# Editing a minibinder against a xylanase carbohydrate-binding domain

The target is the CBM-cenC domain of endo-1,4-beta-xylanase A from Thermotoga maritima.

Target sequence: KESRISEGEAVVVGMMDDSYLMSKPIEILDEEGNVKATIRAVWKDSTIYIYGEVQDKTKKPAEDGVAIFINPNNERTPYLQPDDTYAVLWTNWKTEVNREDVQVKKFVGPGFRRYSFEMSITIPGVEFKKDSYIGFDAAVIDDGKWYSWSDTTNSQKTNTMNYGTLKLEGI

Starting binder, 81 residues: MEFRARKDGDRREYEVSKTAHGITVRFVLILADGEARAEFFAPEGLTPEQEAVAEAVSDAADRIFAPILAEYREELRREAQ

Predicted structure:
């Protein structure tokens, strides 16, 4: 899977900031090919900002969430490299982050049969650059079941082999 | 459809709610400590009429909370400068 995101930033309060409109939306599909989630992201410095909306008809706060996976050097490996970073945001507002030095800001906007979310993920030691590429994946977890943008084997926590690619565009 | 706003020190709480068809549905927004937090409270196992109540509250809360969140975002931006 391939896409592109624009340079920009956001204040994480659960709104789709105008900056997100410059990025191409990323769609995660269910098994029937319907849109399960739509995600927009922007980048600046060491941070990826993500806003998304998820279709989820059940409410299981510890089993419903979104996961973001970042492969900063765009090199696929059968393991996670030291700077490979992921964050899971559960609808009960708990987060799971694979590195203690990564800073995450978050918002979960619940609703009837849907929810929104926003995150910023700041990765120390990584400098995102215009006109470069990163590995990236996103997944919706609904009642513990994974729906992934790129890695349909759902192995993103253990390796980057099936991550998609984002082109980092600038203003 | 009811709307309530409450301030407790630096914490601001907003609630949209509706009681109809034997249930109460509530959507709560909390602004505190440079963060926004939202919670949605509805019973499980809803009938179609009760689902309409939950959908109405969710839709109304989205509309009512949007300008509140936009103003808070601008407050946070000004504080960062």
């Amino acid at each position: 899977k391939e896409s592109r995101i624009s340079e920009g930033e956001a204040v994480v309060v659960g709104m789709m900031d105008d900056s997100y409109l410059m990025s191409k939306p990323i769609e995660i599909l269910d098994e029937e090919g319907n849109v399960k989630a739509t995600i927009r992201a922007v980048w600046k410095d060491s941070t990826i900002y993500i806003y998304g909306e998820v279709q989820d008809k059940t409410k299981k706060p510890a089993e419903d969430g979104v996961a973001i996976f970042i492969n900063p050097n765009n090199e696929r490996t059968p393991y996670l490299q030291p700077d490979d970073t992921y964050a899971v945001l559960w609808t009960n507002w708990k987060t799971e982050v694979n590195r203690e030095d990564v800073q995450v800001k978050k918002f979960v906007g619940p609703g009837f049969r849907r929810y929104s979310f926003e995150m910023s993920i700041t990765i120390p030691g990584v400098e995102f650059k215009k006109d470069s590429y990163i590995g990236f994946d996103a997944a919706v977890i609904d009642d513990g079941k994974w729906y992934s943008w790129s890695d349909t084997t759902n192995s993103q926590k253990t390796n980057t082999m099936n991550y998609g690619t984002l082109k980092l565009e600038g203003i | 459809m009811e709307f309530r706003a409450r301030k407790d020190g630096d914490r601001r709480e907003y609630e949209v709610s509706k009681t109809a068809h034997g249930i109460t549905v509530r959507f709560v927004l909390i602004l505190a400590d440079g963060e926004a937090r939202a919670e949605f409270f509805a019973p499980e196992g809803l009938t179609p009429e009760q689902e309409a109540v939950a959908e109405a509250v969710s839709d109304a809360a989205d509309r009512i909370f949007a300008p509140i969140l936009a103003e808070y975002r601008e407050e946070l931006r000004r504080e960062a400068q």

The site has two main parts. At one end, target P110, G111 and F112 form a turn, with the positively charged K59, R113 and R114 of the target nearby. Binder F40 rests on this turn, while E51, D59 and D62 of the binder's helix pair with the arginines. Farther along, the helix covers a hydrophobic patch of target V11, V13 and M15, bordered by target D17. The binder's fourth strand also meets the rings of target W93 and F107.

All structures and outcomes here are a computer model's predictions, not laboratory measurements. Each trial starts from, and is compared with, the best design so far. Residues belong to the binder unless identified as the target's.

1. With D8E, A42D and E44D, the modelled interface improves, and all three edits are kept. Loop positions 42 and 44 start without steady target contacts. Now D42 forms a salt bridge with target K59, and D44 grazes the same lysine. A38 loses contact with target P110, and position 8, in the first strand, stays off the interface. The new charge pair is the likeliest cause, although no edit is tested alone.

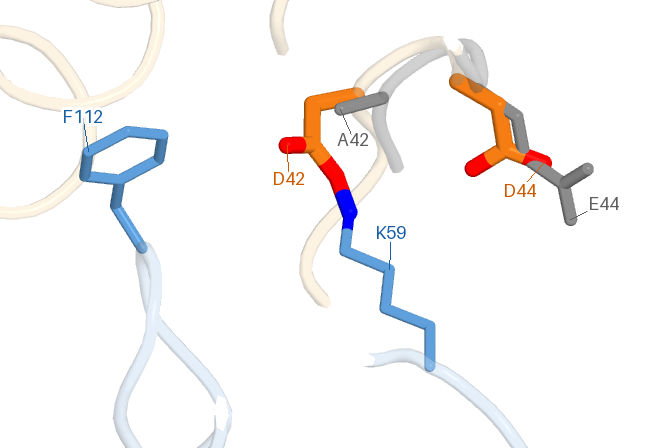
A42D and E44D beside target K59 and F112, with old side chains gray, new ones orange and target residues blue. Each close-up shows one of several predicted models, with close polar atoms joined by dashes; only those that persist from model to model count as bonds in the text.

2. D44E is predicted to be neutral, so D44 stays. The longer acid gives up a faint contact with target K59, and A38 leaves target F107. Position 44 seems to matter little while D42 pairs with the lysine.

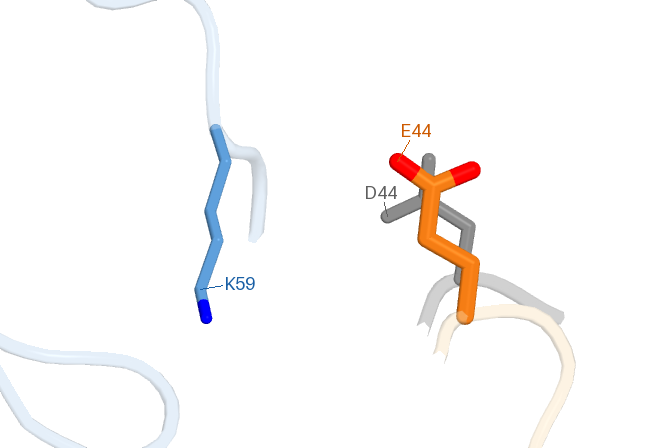
D44E beside target K59.

3. R37I is predicted to be deleterious and is dropped. At this fourth-strand position both side chains lie against target W93, and A38 even regains target P110, so the contacts alone do not explain the result. Arginine may offer the indole a cation–π interaction that isoleucine cannot.

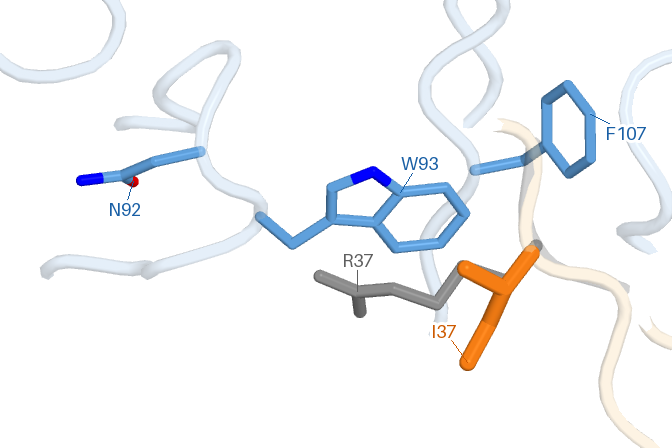
R37I with target N92, W93 and F107.

4. F3Y and A38K together are predicted to stabilize the complex, and both are carried forward. On the fourth strand, A38 reaches only target F107. Lysine extends to target G109 and P110 as well and hydrogen-bonds to the proline's backbone, while F27 moves from target P110 to G111. Position 3 has no steady contact, so the longer reach at 38 is the more plausible contributor.

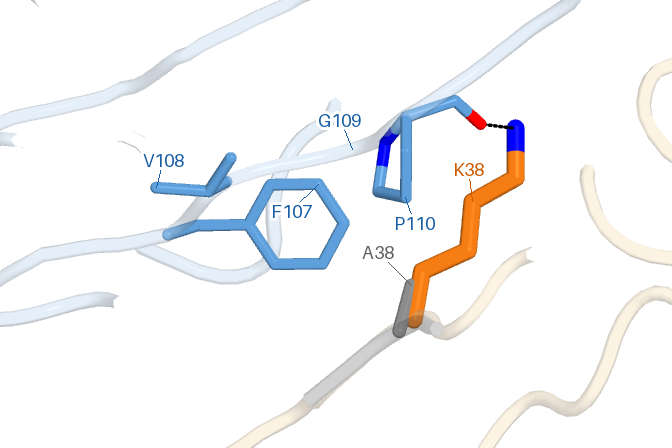
A38K along target F107, V108, G109 and P110.

5. K38V leaves the modelled interface about as good as before, and lysine is retained. Valine keeps target F107 and adds target W93, but gives up the turn and its hydrogen bond. F40 exchanges target P110 and G111 for target P61 and T91. The new packing may offset the losses.

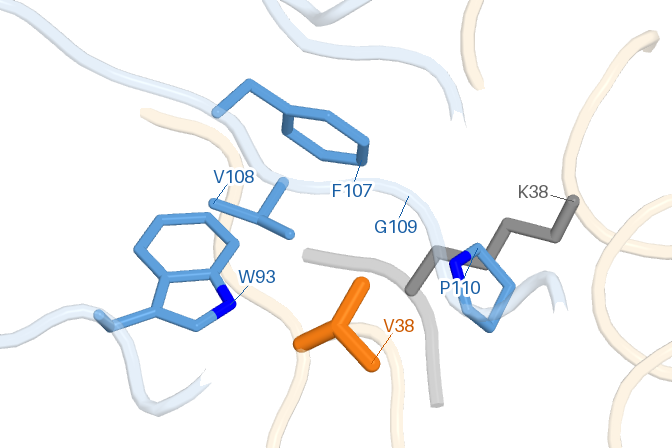
K38V with target W93 and F107 through P110.

6. T47N with Y72F is predicted to be harmless but no help, and neither is adopted. On the helix, F72 sits against target V13, which tyrosine only brushes, while loop position 47 makes no steady contact. L46 gains target F112, but A36 loses target V13, and both A36 and K38 lose target F107. These shifts appear to balance.

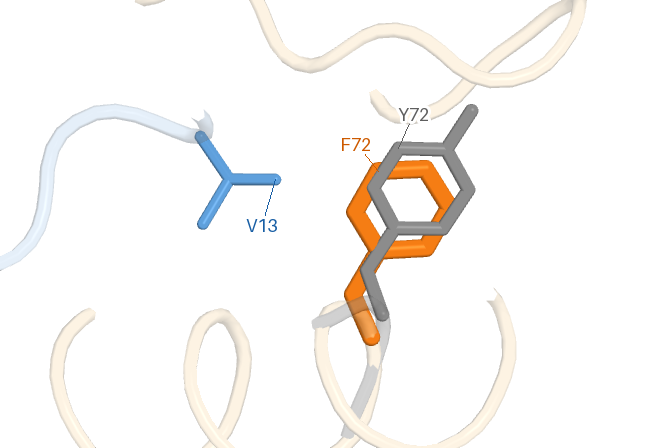
Y72F beside target V13.

7. E35Y is predicted to be neutral and is set aside. Although position 35 lies in the fourth strand, neither side chain engages the target steadily, which probably explains the indifference. Elsewhere, R73 gains target V13 and K38 loses target F107.

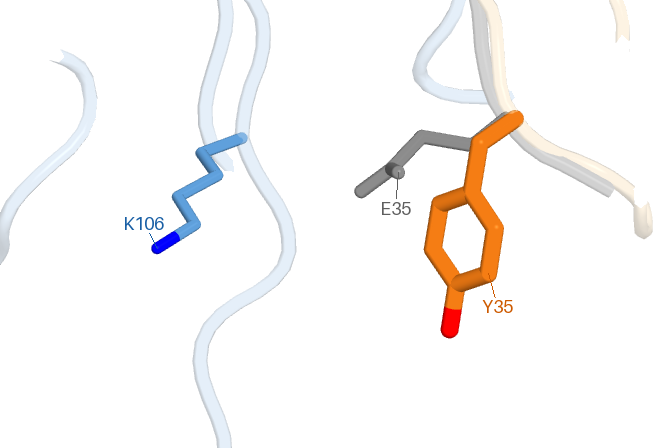
E35Y with target K106.

8. With E55R, the binder is predicted to bind more weakly, so E55 stays. Either residue leans on target F112 from the helix, but D59 now loses its salt bridge to target R114. S58 also stops packing against target F112, and K38 loses its hydrogen bond. A positive charge probably suits this arginine-bearing part of the target poorly.

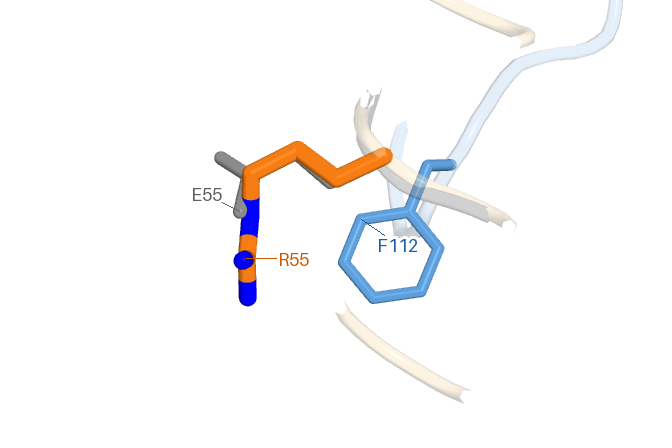
E55R beside target F112.

9. K38F, S58W, L69I and L76W are predicted to be severely harmful as a set and are discarded. The binder can no longer be placed reliably, so its new contacts are unknown. Beforehand, K38 lies along the turn, L69 covers target M15, L76 covers target V11, and S58 hydrogen-bonds to the backbone of target F112. Tryptophan may not fit where serine approaches so closely, but the cause is not isolated.

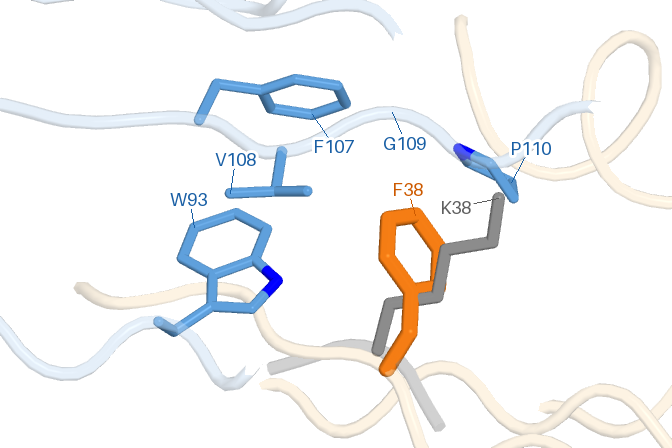
K38F in superimposed binders, with target W93 and F107 through P110.

10. With A5H, I30T, L31F and Y72F, the modelled interface improves slightly, giving a new best design so far. Only F72 contacts the target, again settling against its V13, and L46 again gains target F112. A36 loses target V13 and K38 loses target F107. Similar changes are neutral in trial 6, so the three strand edits may help indirectly, in a way the contacts do not reveal.

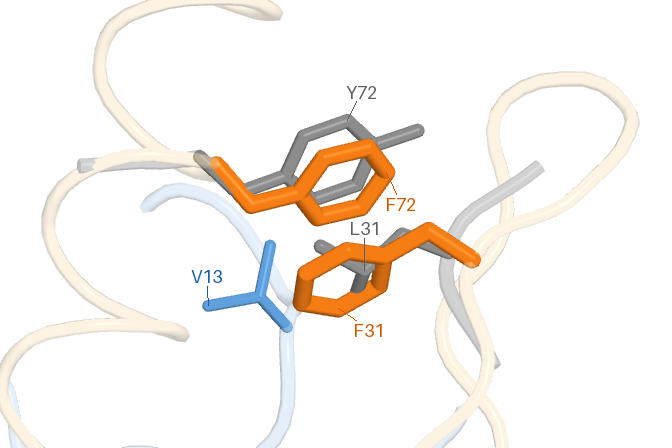
Y72F and L31F with target V13.

11. T47N alone is predicted to make little difference and is not kept. Neither loop residue has a steady partner on the target. K38 trades target G109 and its hydrogen bond for target F107, suggesting that it has several comparable resting positions.

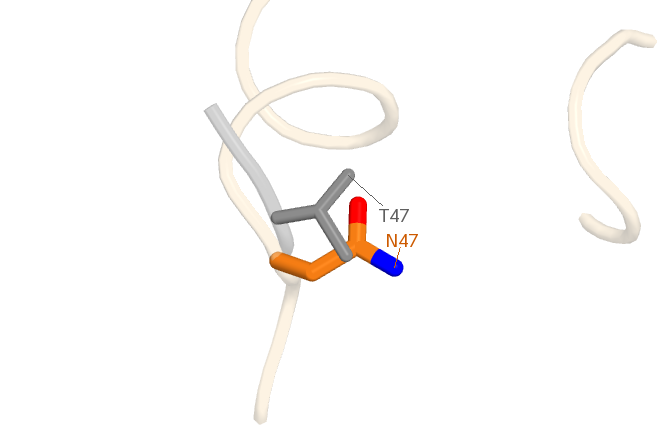
T47N, with no target residue near enough to show.

12. E51Y, A54W and L76V are predicted to destabilize the complex greatly and are rejected. Position 51 loses both its salt bridge to target R113 and its packing against target F112. Position 54 also leaves that ring, and the binder shifts, with W54 against target K59 and Y51 just reaching it. V76 still meets target V11. Lost charge pairing and crowding around target F112 are both plausible causes.

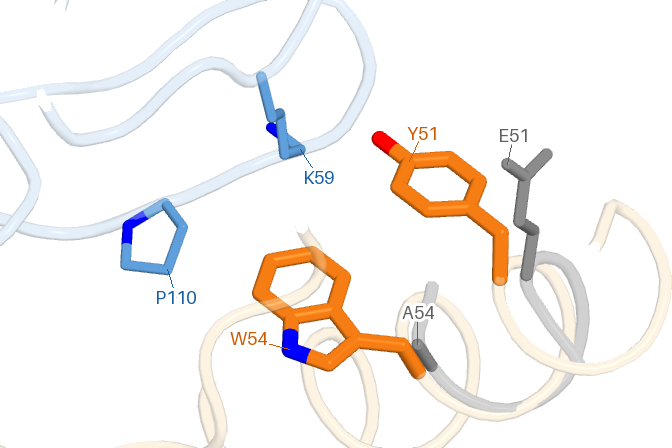
E51Y and A54W in superimposed binders, with target K59 and P110.

13. Under T30I, K38M, D42A and D44E, the modelled interface deteriorates, and none is kept. In the best design so far, both D42 and D44 form salt bridges with target K59, and the edits remove both. M38 touches target F107 and P110 without lysine's hydrogen bond, and position 30 remains out of contact. Since valine is tolerated at 38, losing both loop salt bridges is the more likely explanation.

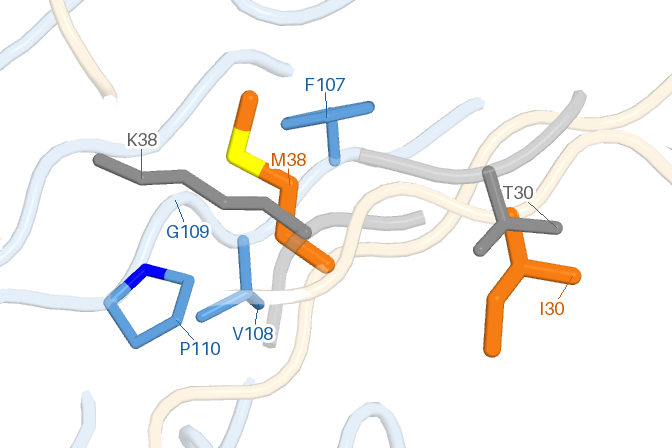
K38M and T30I with target F107 through P110.

14. D42W is predicted to be harmful, so aspartate remains. Tryptophan lies against target K59 and F112 and makes a backbone hydrogen bond to the lysine, but cannot form the salt bridge. F40 loses target G111 and F112, and L46 loses target F112. Besides removing a charge, the large ring seems to displace its neighbours from the turn.

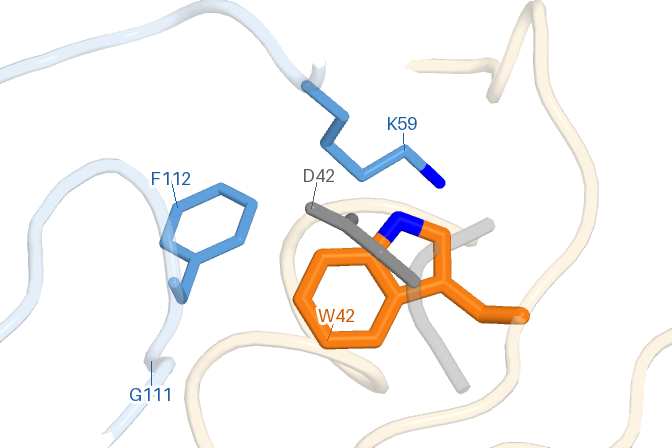
D42W with target K59, G111 and F112.

15. R73V is predicted to be neutral and is not adopted. From the helix, valine covers target V11, V13 and M15 as arginine does, but lacks the salt bridge to target D17. Nonpolar packing thus appears to be the main job of position 73.

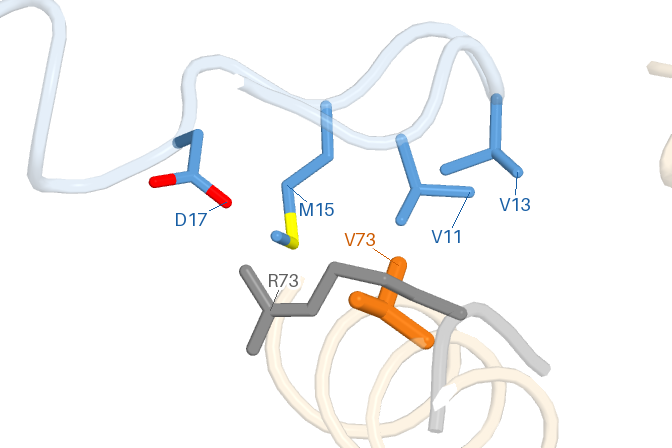
R73V with target V11, V13, M15 and D17.

16. With I23V, F27S, F40M and D42V, the binder is predicted to bind about as tightly as before, and the set is left behind. M40 preserves the contacts with target P110, G111 and F112 and adds a backbone hydrogen bond to target K59. V42 exchanges its salt bridge for packing against target F112, while E55 pairs with target R114. S27 no longer reaches target G111, and position 23 has no steady contact. Gains may be masking losses here.

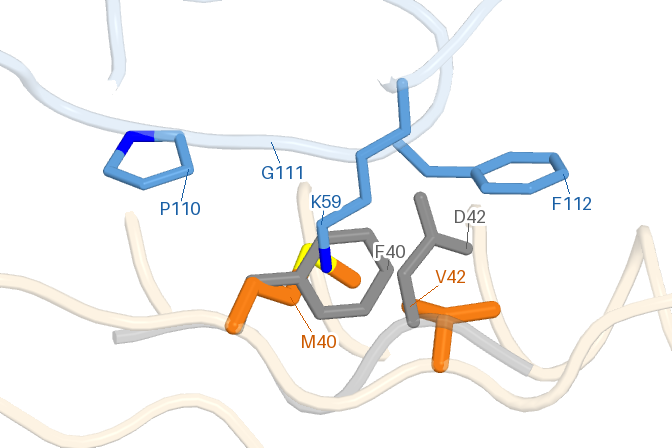
F40M and D42V with target K59, P110, G111 and F112.

17. F27S alone is predicted to be slightly beneficial and is kept. This third-strand position gives up target G111, which S58 now touches. K38 regains target F107 but loses its hydrogen bond, and D42 keeps its salt bridge without packing against target K59. Removing the ring may let the target's turn settle closer to the helix.

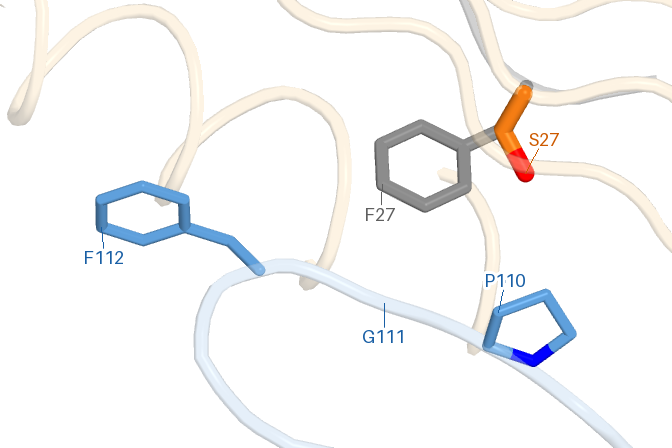
F27S with target P110, G111 and F112.

18. K38F with F72Y is predicted to be neutral, and neither is taken up. F38 spans target F107, G109 and P110 just as lysine does, and Y72 maintains the contact with target V13. A positive charge at 38 therefore seems dispensable, and K38F alone is unlikely to explain trial 9.

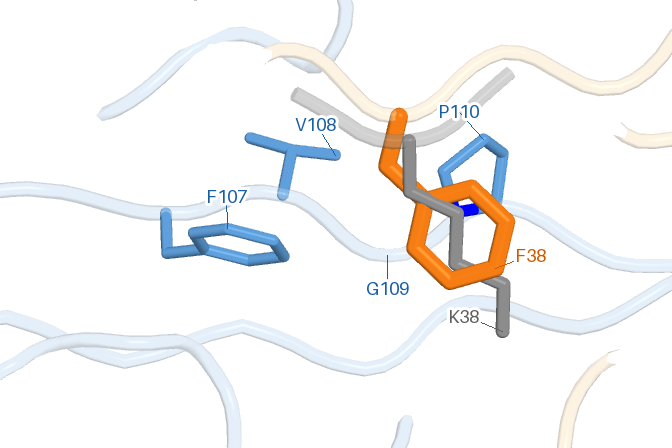
K38F along target F107, V108, G109 and P110.

The best design overall comes from trial 17 and carries F3Y, A5H, D8E, F27S, I30T, L31F, A38K, A42D, E44D and Y72F. Its interface is modelled with confidence and is greatly improved over the start.

Final sequence: MEYRHRKEGDRREYEVSKTAHGITVRSVLTFADGEARKEFFDPDGLTPEQEAVAEAVSDAADRIFAPILAEFREELRREAQ

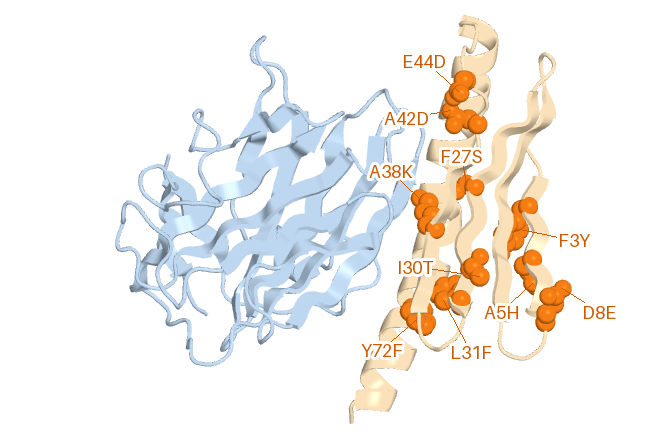
The final complex, with the target pale blue, the binder pale orange and side chains that differ from the start as orange spheres.

The predictions favor a binder that fits closely around the target's P110–F112 turn and meets the surrounding positive charges with acids. D42 and D44 pair with target K59, E51 with target R113, and D59 and D62 with target R114. The turn itself is held by a hydrophobic residue at 40 and by the small A54 and S58, and serine is slightly preferred to phenylalanine at 27.

Beside target W93, arginine is favored over isoleucine at 37. Position 38 accepts lysine, valine or phenylalanine, apparently for packing more than for charge. L69, A70, F72, R73, L76 and R77 cover the target's V11, V13 and M15, where nonpolar contact seems to matter more than the salt bridge from 73.

The predictions disfavor arginine at 55, tryptophan at 42, and combinations that strip both loop salt bridges or put large aromatic residues at 51, 54 or 58, where the helix meets target F112.